The binder covered a largely helical face of a barstar (barnase inhibitor) domain-containing protein from Pseudomonadota. Acidic side chains lay there beside a tryptophan, a tyrosine and several small nonpolar residues, with loops around the rim.

Target sequence: MEMKALINYFYMDGNNIKEKKDFYIKLDEFLGFNAYVEGSAQVPVLDVLWDVMTCGAGLNCVLYWQHSESSKKNLGIEYFNKIIDTLKEVENYQIKQCELYEQYKNDSPFKFYLE

Starting design, a minibinder of 94 residues: SLVEIEDDPEFIKKREKIRVMRLMAIDKNISKEKAKKIAKKIVKVQSKLPNEYRQELVIQSVKSKKALIEFLEELAEKFPELKDELEEIIKMLN

The two are predicted to dock like this:
């Protein structure tokens, strides 16, 4: 009998996502890291998020992004779509990671839902 | 024992590019060429670490050069099998 790790469910109220930093601050409350670095264009925060999540952050986690249309309006469609694309890339990476490596056989890949 | 994670080449390239950008952001005096050499070494070492240390390496590397070096020193003590690789990176960063 295989012992799957427990899944942690995170519910993010997208009405509270008013600007870019709000997303990262809220995600940090769940994942336990802070990818947001106030700064120059040379430090793309989405790339840092991708880096930590392809290193296992978010395994066994499900994110429900509630009221996501409000977030989309506030962030602008272009940046919102960049976030979604990044999260989808992480989902796909972690699916492969859990399939390929014995050390992750009892883990579930990150998953997110827009509501 | 440590188990190396092997990514597809396109993910390795992306990770290296991100690392170069991070190094140049935290060390304003570093050349792009030197940053590329260090980035390749960091990505290789990162692939050999357990997830919690891989994640912490990313986090410390975005804070400052000092934070990165101090964490690399901590890793060298914790993982003797990586000590030579880690100390080489630290030397290149100083």
């Amino acid at each position: 009998m295989e012992m799957k790790a427990l899944i942690n469910y995170f519910y993010m109220d997208g009405n509270n996502i008013k600007e870019k930093k709000d997303f990262y601050i809220k995600l940090d409350e769940f994942l336990g890291f802070n990818a947001y670095v106030e700064g120059s264009a040379q430090v793309p925060v989405l790339d840092v998020l991708w880096d930590v999540m392809t290193c296992g952050a978010g395994l066994n986690c499900v994110l429900y992004w509630q009221h996501s249309e409000s977030s989309k309006k506030n962030l602008g469609i272009e940046y919102f779509n960049k976030i979604i694309d990044t999260l989808k890339e992480v989902e796909n990476y972690q699916i492969k990671q859990c399939e390929l490596y014995e050390q992750y056989k009892n883990d579930s890949p990150f998953k997110f839902y827009l509501e | 024992s440590l188990v190396e994670i092997e990514d597809d080449p396109e993910f390795i390239k992306k990770r290296e590019k991100i690392r170069v950008m991070r190094l140049m952001a935290i060390d304003k005096n570093i050349s792009k060429e030197k940053a590329k050499k260090i980035a390749k070494k960091i990505v290789k070492v990162q692939s050999k670490l357990p997830n919690e240390y891989r994640q912490e390496l990313v986090i410390q590397s975005v804070k400052s050069k000092k934070a990165l070096i101090e964490f690399l020193e901590e890793l060298a003590e914790k993982f003797p099998e990586l000590k030579d690789e880690l100390e080489e990176i630290i030397k290149m960063l100083n």

The binder met this surface with its first and third helices and its N-terminal loop. All structures and effects on binding came from a computer model's predictions, and none was measured. Each candidate was made from the current lead, initially the starting design, and compared with it.

The first candidate combined Q46I in helix 2 with Q55I in helix 3. Binder Q46 had only grazed target D51 and C55, while Q55 had rested on target C55 and A57 and hydrogen-bonded to the C55 backbone. Computed binding stayed about level, and neither replacement was kept. I55 lost the hydrogen bond but extended its packing to target F33 and V52, and I46 remained peripheral. The added nonpolar contact may have offset the lost bond.

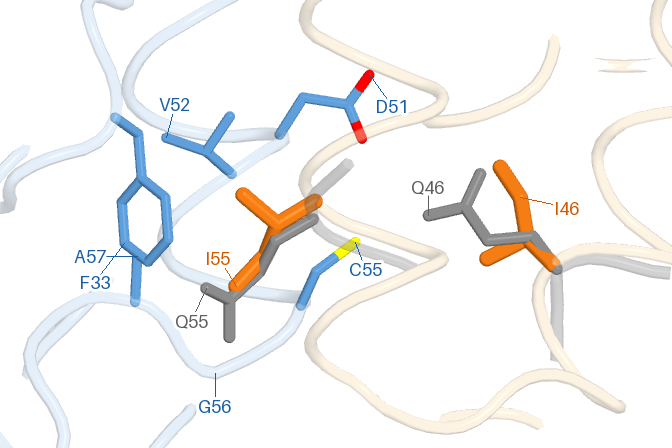
Q55I and Q46I near target F33, D51, V52, C55 and A57, with old side chains in gray, new ones in orange and target residues in blue. Each close-up shows one of several predicted models, with close polar atoms joined by dashes; the discussion ignores those that don't recur across predictions.

Next, K14V in helix 1 was paired with I59F in helix 3. Binder K14 had lain against target W50 and formed a salt bridge with E89, whereas I59 had just brushed target F33. Computed binding went down sharply. The model could not place the binder reliably, so new contacts could not be read. Valine cannot form the salt bridge and phenylalanine needs more room, and either change could have been responsible.

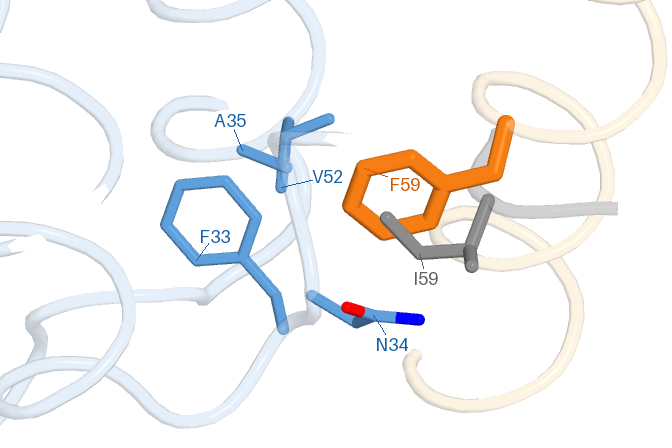
I59F beside target F33, N34, A35 and V52.

V58K altered a single helix 3 residue, a valine that had sat against target D51 and V52. This candidate came out far behind in the prediction, with no dependable bound arrangement. Although a lysine near an aspartate might look attractive, the site probably suited a compact nonpolar group and could not accommodate a long, charged one.

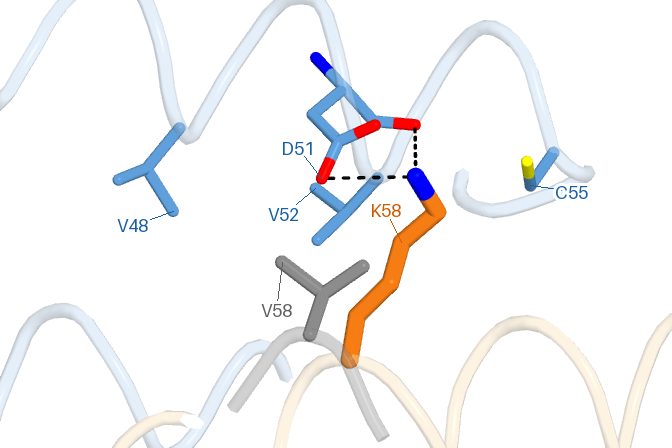
V58K among target V48, D51, V52 and C55.

Another candidate joined I18K to V58F. Binder I18, in helix 1, had touched target D47 and W50, and V58 had touched D51 and V52. The pair was inferior by the score. K18 formed a salt bridge with target D47 and stayed on W50, while F58 lay against D51 and C55 and no longer against V52. Elsewhere, binder R19 lost its salt bridge to target D51, and binder N51 its packing on Y104. The bulky ring may have nudged the helices out of their fit, though its effect could not be separated from that of the lysine.

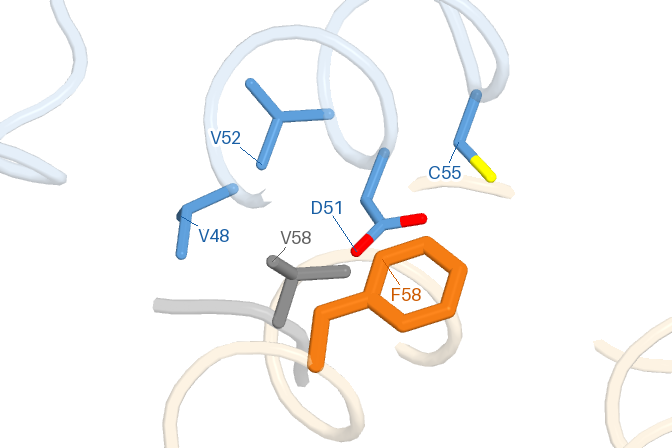
V58F with target V48, D51, V52 and C55.

R15V and R54L together exchanged arginines for nonpolar residues. In helix 1, binder R15 had leaned on target W50, formed a salt bridge with D51 and hydrogen-bonded to T54. In helix 3, R54 had rested on target C55. The combination was predicted to weaken binding greatly, and the binder's position became uncertain. Losing the polar contacts of R15 was a plausible cause, but R54L may have contributed.

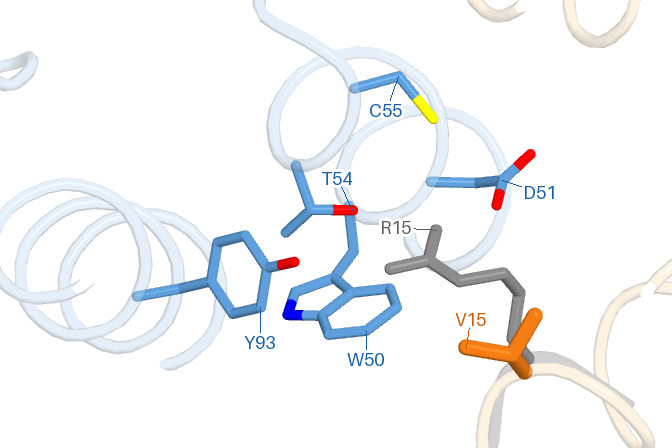
R15V near target W50, D51, T54, C55 and Y93.

M21I was then tried with V58M. Binder M21, in helix 1, had contacted P44 in a target loop, and V58 had covered target D51 and V52. Computed binding went down by a wide margin, and no trustworthy complex emerged. Isoleucine might have fallen short of the proline, or methionine might have crowded the valine's site, but there were no contacts to settle the question.

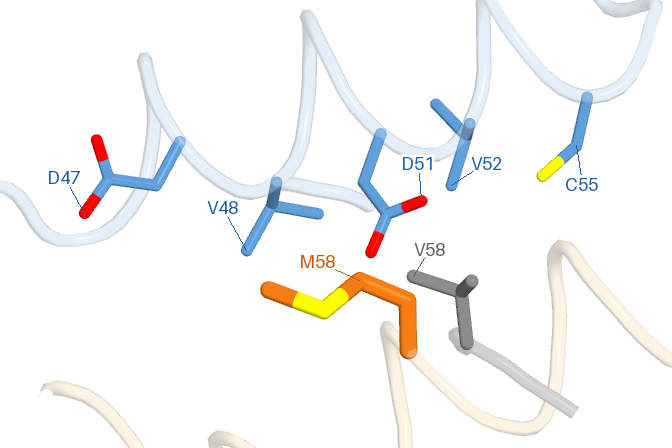
V58M beside target D47, V48, D51, V52 and C55.

The following candidate carried R15I and V58A. Both original binder residues had met target D51, with R15 also engaging W50 and T54, and V58 also touching V52. It was far inferior by the score, and the model found no convincing way to seat it. Isoleucine offers no charge or side-chain hydrogen bonds, and alanine fills less space than valine, so both helices may have lost their hold around target D51.

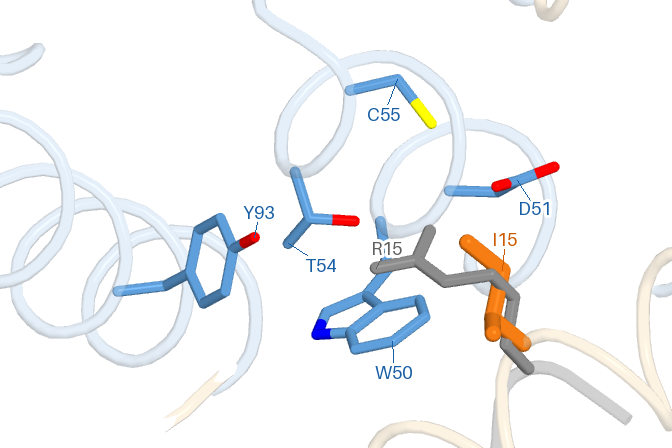
R15I with target W50, D51, T54, C55 and Y93.

K14F came together with N51L. Binder K14 had spanned target W50 and E89, and binder N51, in helix 3, had nestled against target C55 and Y104, hydrogen-bonding to the tyrosine. The prediction put this candidate far behind the current lead and left its placement unresolved. Each replacement removed a polar interaction, and the extra hydrophobic surface apparently did not compensate.

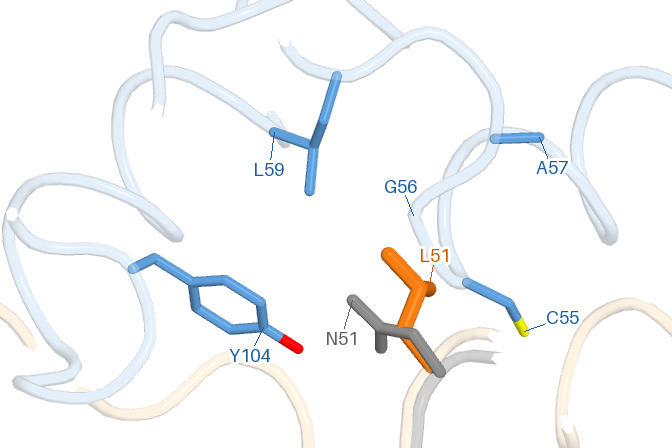
N51L, with the variant laid onto the earlier design's pose, near target C55, A57, L59 and Y104.

N51D and V58M both fell in helix 3, where binder N51 had contacted target C55 and Y104, and V58 had contacted D51 and V52. They were predicted to weaken binding severely, and the bound geometry could not be trusted. A new negative charge may have been unwelcome on this acidic face. However, V58M had also appeared in an earlier large drop, so the aspartate could not be singled out.

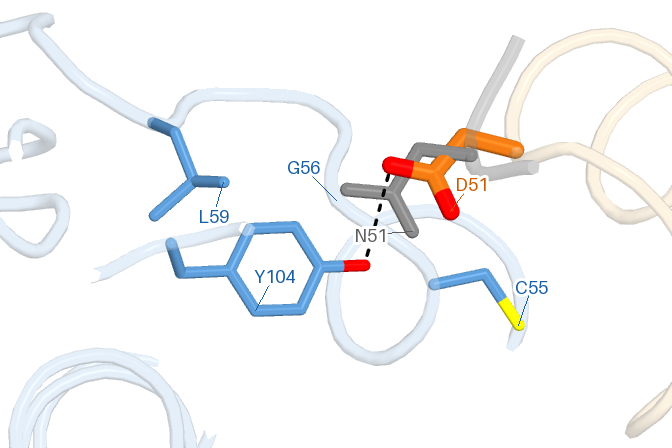
N51D beside target C55, G56, L59 and Y104.

E6N and R19N placed asparagines in the N-terminal loop and helix 1. Binder E6 had made a backbone hydrogen bond to target Y101, and R19 a salt bridge with target D51. Computed binding went up, and this candidate became the current lead, carrying both replacements forward. N6 kept the backbone bond, while N19 scarcely reached D51. The contacts did not readily explain the gain. One possibility was relief of crowding among binder arginines 15, 19 and 22, although neither replacement was tested alone.

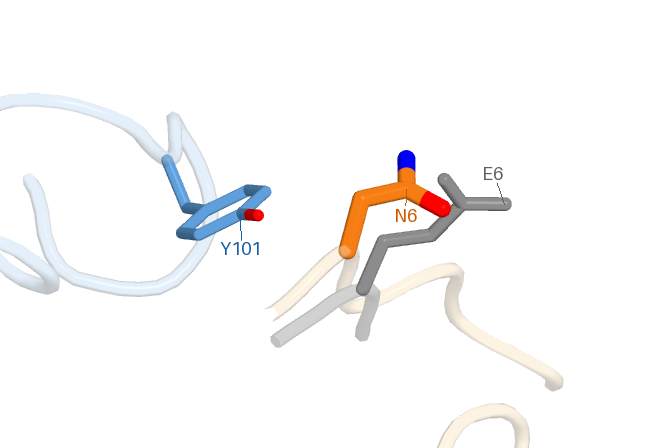
E6N next to target Y101.

R22Y changed one residue in helix 1. Binder R22, which had lain on target V43 in the starting design, formed a salt bridge with D51 in the current lead. The replacement was predicted to strengthen binding and was kept alongside E6N and R19N. Y22 packed against target V43 and D51 and hydrogen-bonded to the aspartate, and binder M21 gained contact with target D47. Tyrosine probably suited this mixed patch because its ring could cover nonpolar surface while its hydroxyl served the carboxylate.

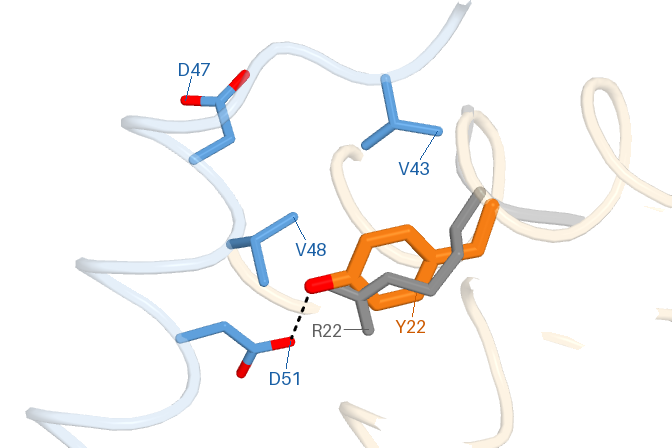
R22Y among target V43, D47, V48 and D51.

K14R substituted arginine for the binder lysine that lay along target W50 and paired with E89. Computed binding was essentially unchanged, so the current lead retained lysine. R14 reproduced both interactions. Elsewhere, binder Q55 gained packing on target V52, and Y22 lost its packing on D51. Either long, positively charged side chain seemed able to do the job.

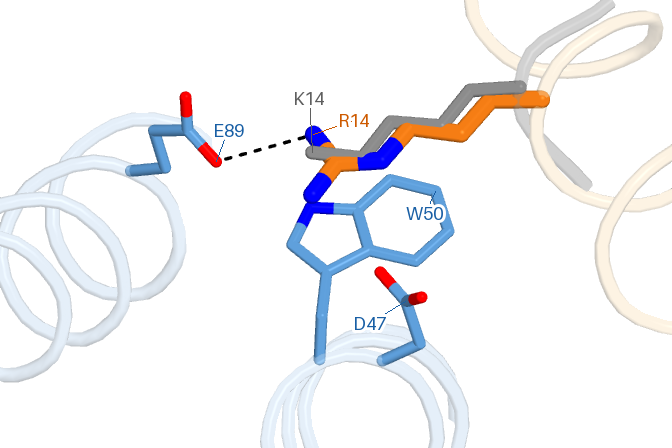
K14R near target D47, W50 and E89.

D8E lengthened an acidic side chain in the binder's N-terminal loop. D8 had formed a salt bridge with target K96 at the start, but made only glancing contact with it in the current lead. The candidate came out about even in the prediction and was not adopted. E8 found no consistent partner on the target, suggesting that this position contributed little by then.

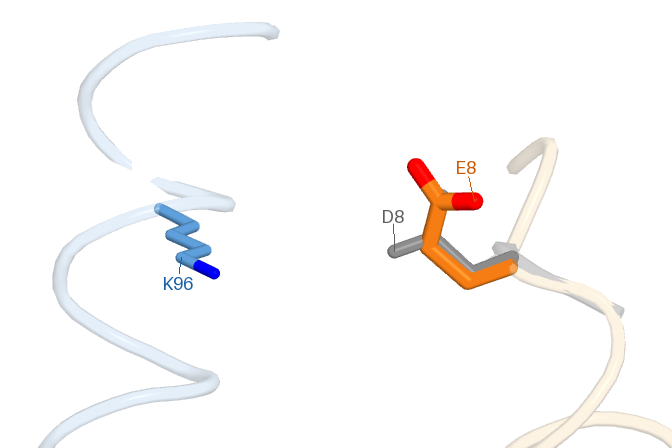
D8E beside target K96.

F11W was combined with R54V. Binder F11, in helix 1, had fitted against target W50, E89 and Y93, and R54 against C55. By the score, this candidate was markedly inferior. W11 still met W50 and Y93 but not E89, and V54 still met C55. In the binder's loop, I5 and N6 lost their contacts with target Y101, and D7 lost its hydrogen bond to Y93. The larger ring may have displaced that loop, though a role for R54V could not be excluded.

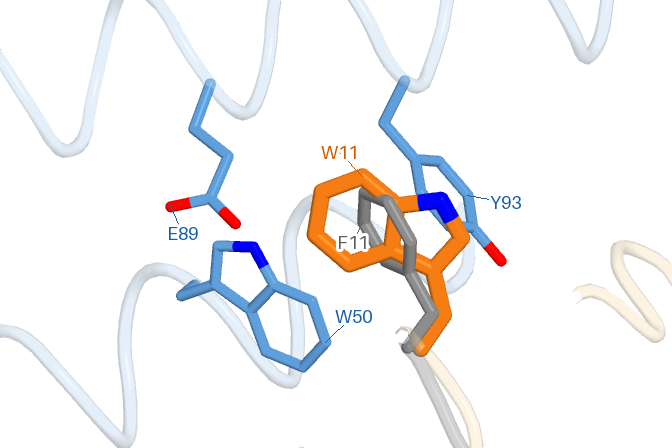
F11W with target W50, E89 and Y93.

R15S put a small polar residue into helix 1. In the current lead, binder R15 lay against target W50 and T54, paired with D51, and hydrogen-bonded to Y93 and to both the side chain and backbone of T54. Computed binding went down steeply. The binder shifted on the target, S15 hydrogen-bonded to the backbone of target G32, and binder N51 came away from C55. This lone replacement suggested that the arginine's reach and charge anchored the interface, in keeping with the candidates that had valine or isoleucine there.

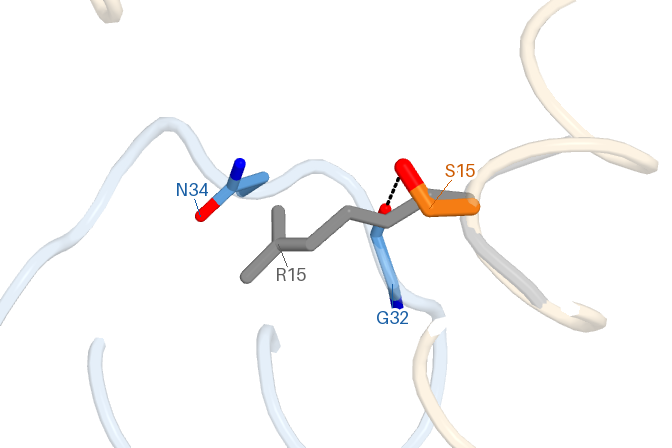
R15S, with the old binder laid onto the new pose, near target G32 and N34.

D8E was also tried with I18L. Binder D8 had skimmed target K96, and I18 had rested on D47 and W50. The prediction showed little difference, and the current lead stood. E8 again had no lasting contact, while L18 kept D47 and W50 and also reached target D51. Binder I59 gained contact with target V52. Leucine appeared to be an adequate substitute for isoleucine, but the extra contacts brought no clear advantage.

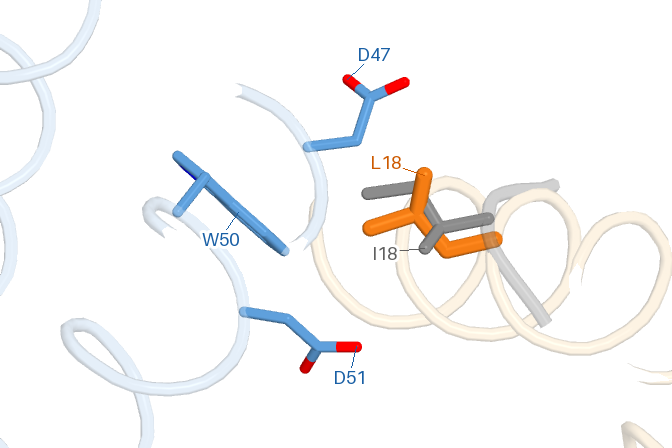
I18L beside target D47, W50 and D51.

The best design overall was the candidate carrying E6N, R19N and R22Y. It came out far ahead of the starting design in the prediction, and its interface was modelled with confidence.

Final sequence: SLVEINDDPEFIKKREKINVMYLMAIDKNISKEKAKKIAKKIVKVQSKLPNEYRQELVIQSVKSKKALIEFLEELAEKFPELKDELEEIIKMLN

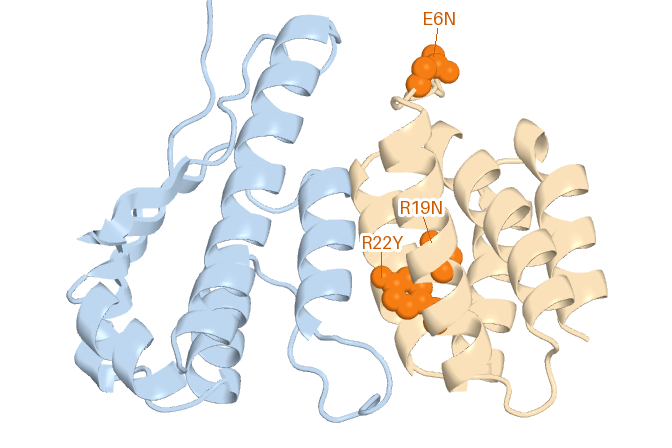
The whole final complex, with the target in pale blue, the binder in pale orange and the side chains changed by E6N, R19N and R22Y as orange spheres.

Taken together, the predictions favored a binder whose first helix surrounded target W50 and D51. Arginine at binder position 15 had the clearest support as an anchor, and tyrosine was preferred to arginine at 22, where it met target V43 and D51. Position 14 accepted lysine or arginine opposite target E89, and position 18 accepted isoleucine or leucine against W50. The best design also retained F11 and M21 for packing and had asparagines at 6 and 19, although these positions were varied only in pairs.

On helix 3, the predictions favored a compact valine at 58 against target D51 and V52, with binder N51, R54 and Q55 gathered around target C55. Position 55 also tolerated isoleucine. The clearest things to avoid were shortening R15 and placing lysine at 58. Paired replacements further cautioned against other side-chain sizes at 58, a larger ring at 11, nonpolar residues at 14 or 54, and leucine or aspartate at 51.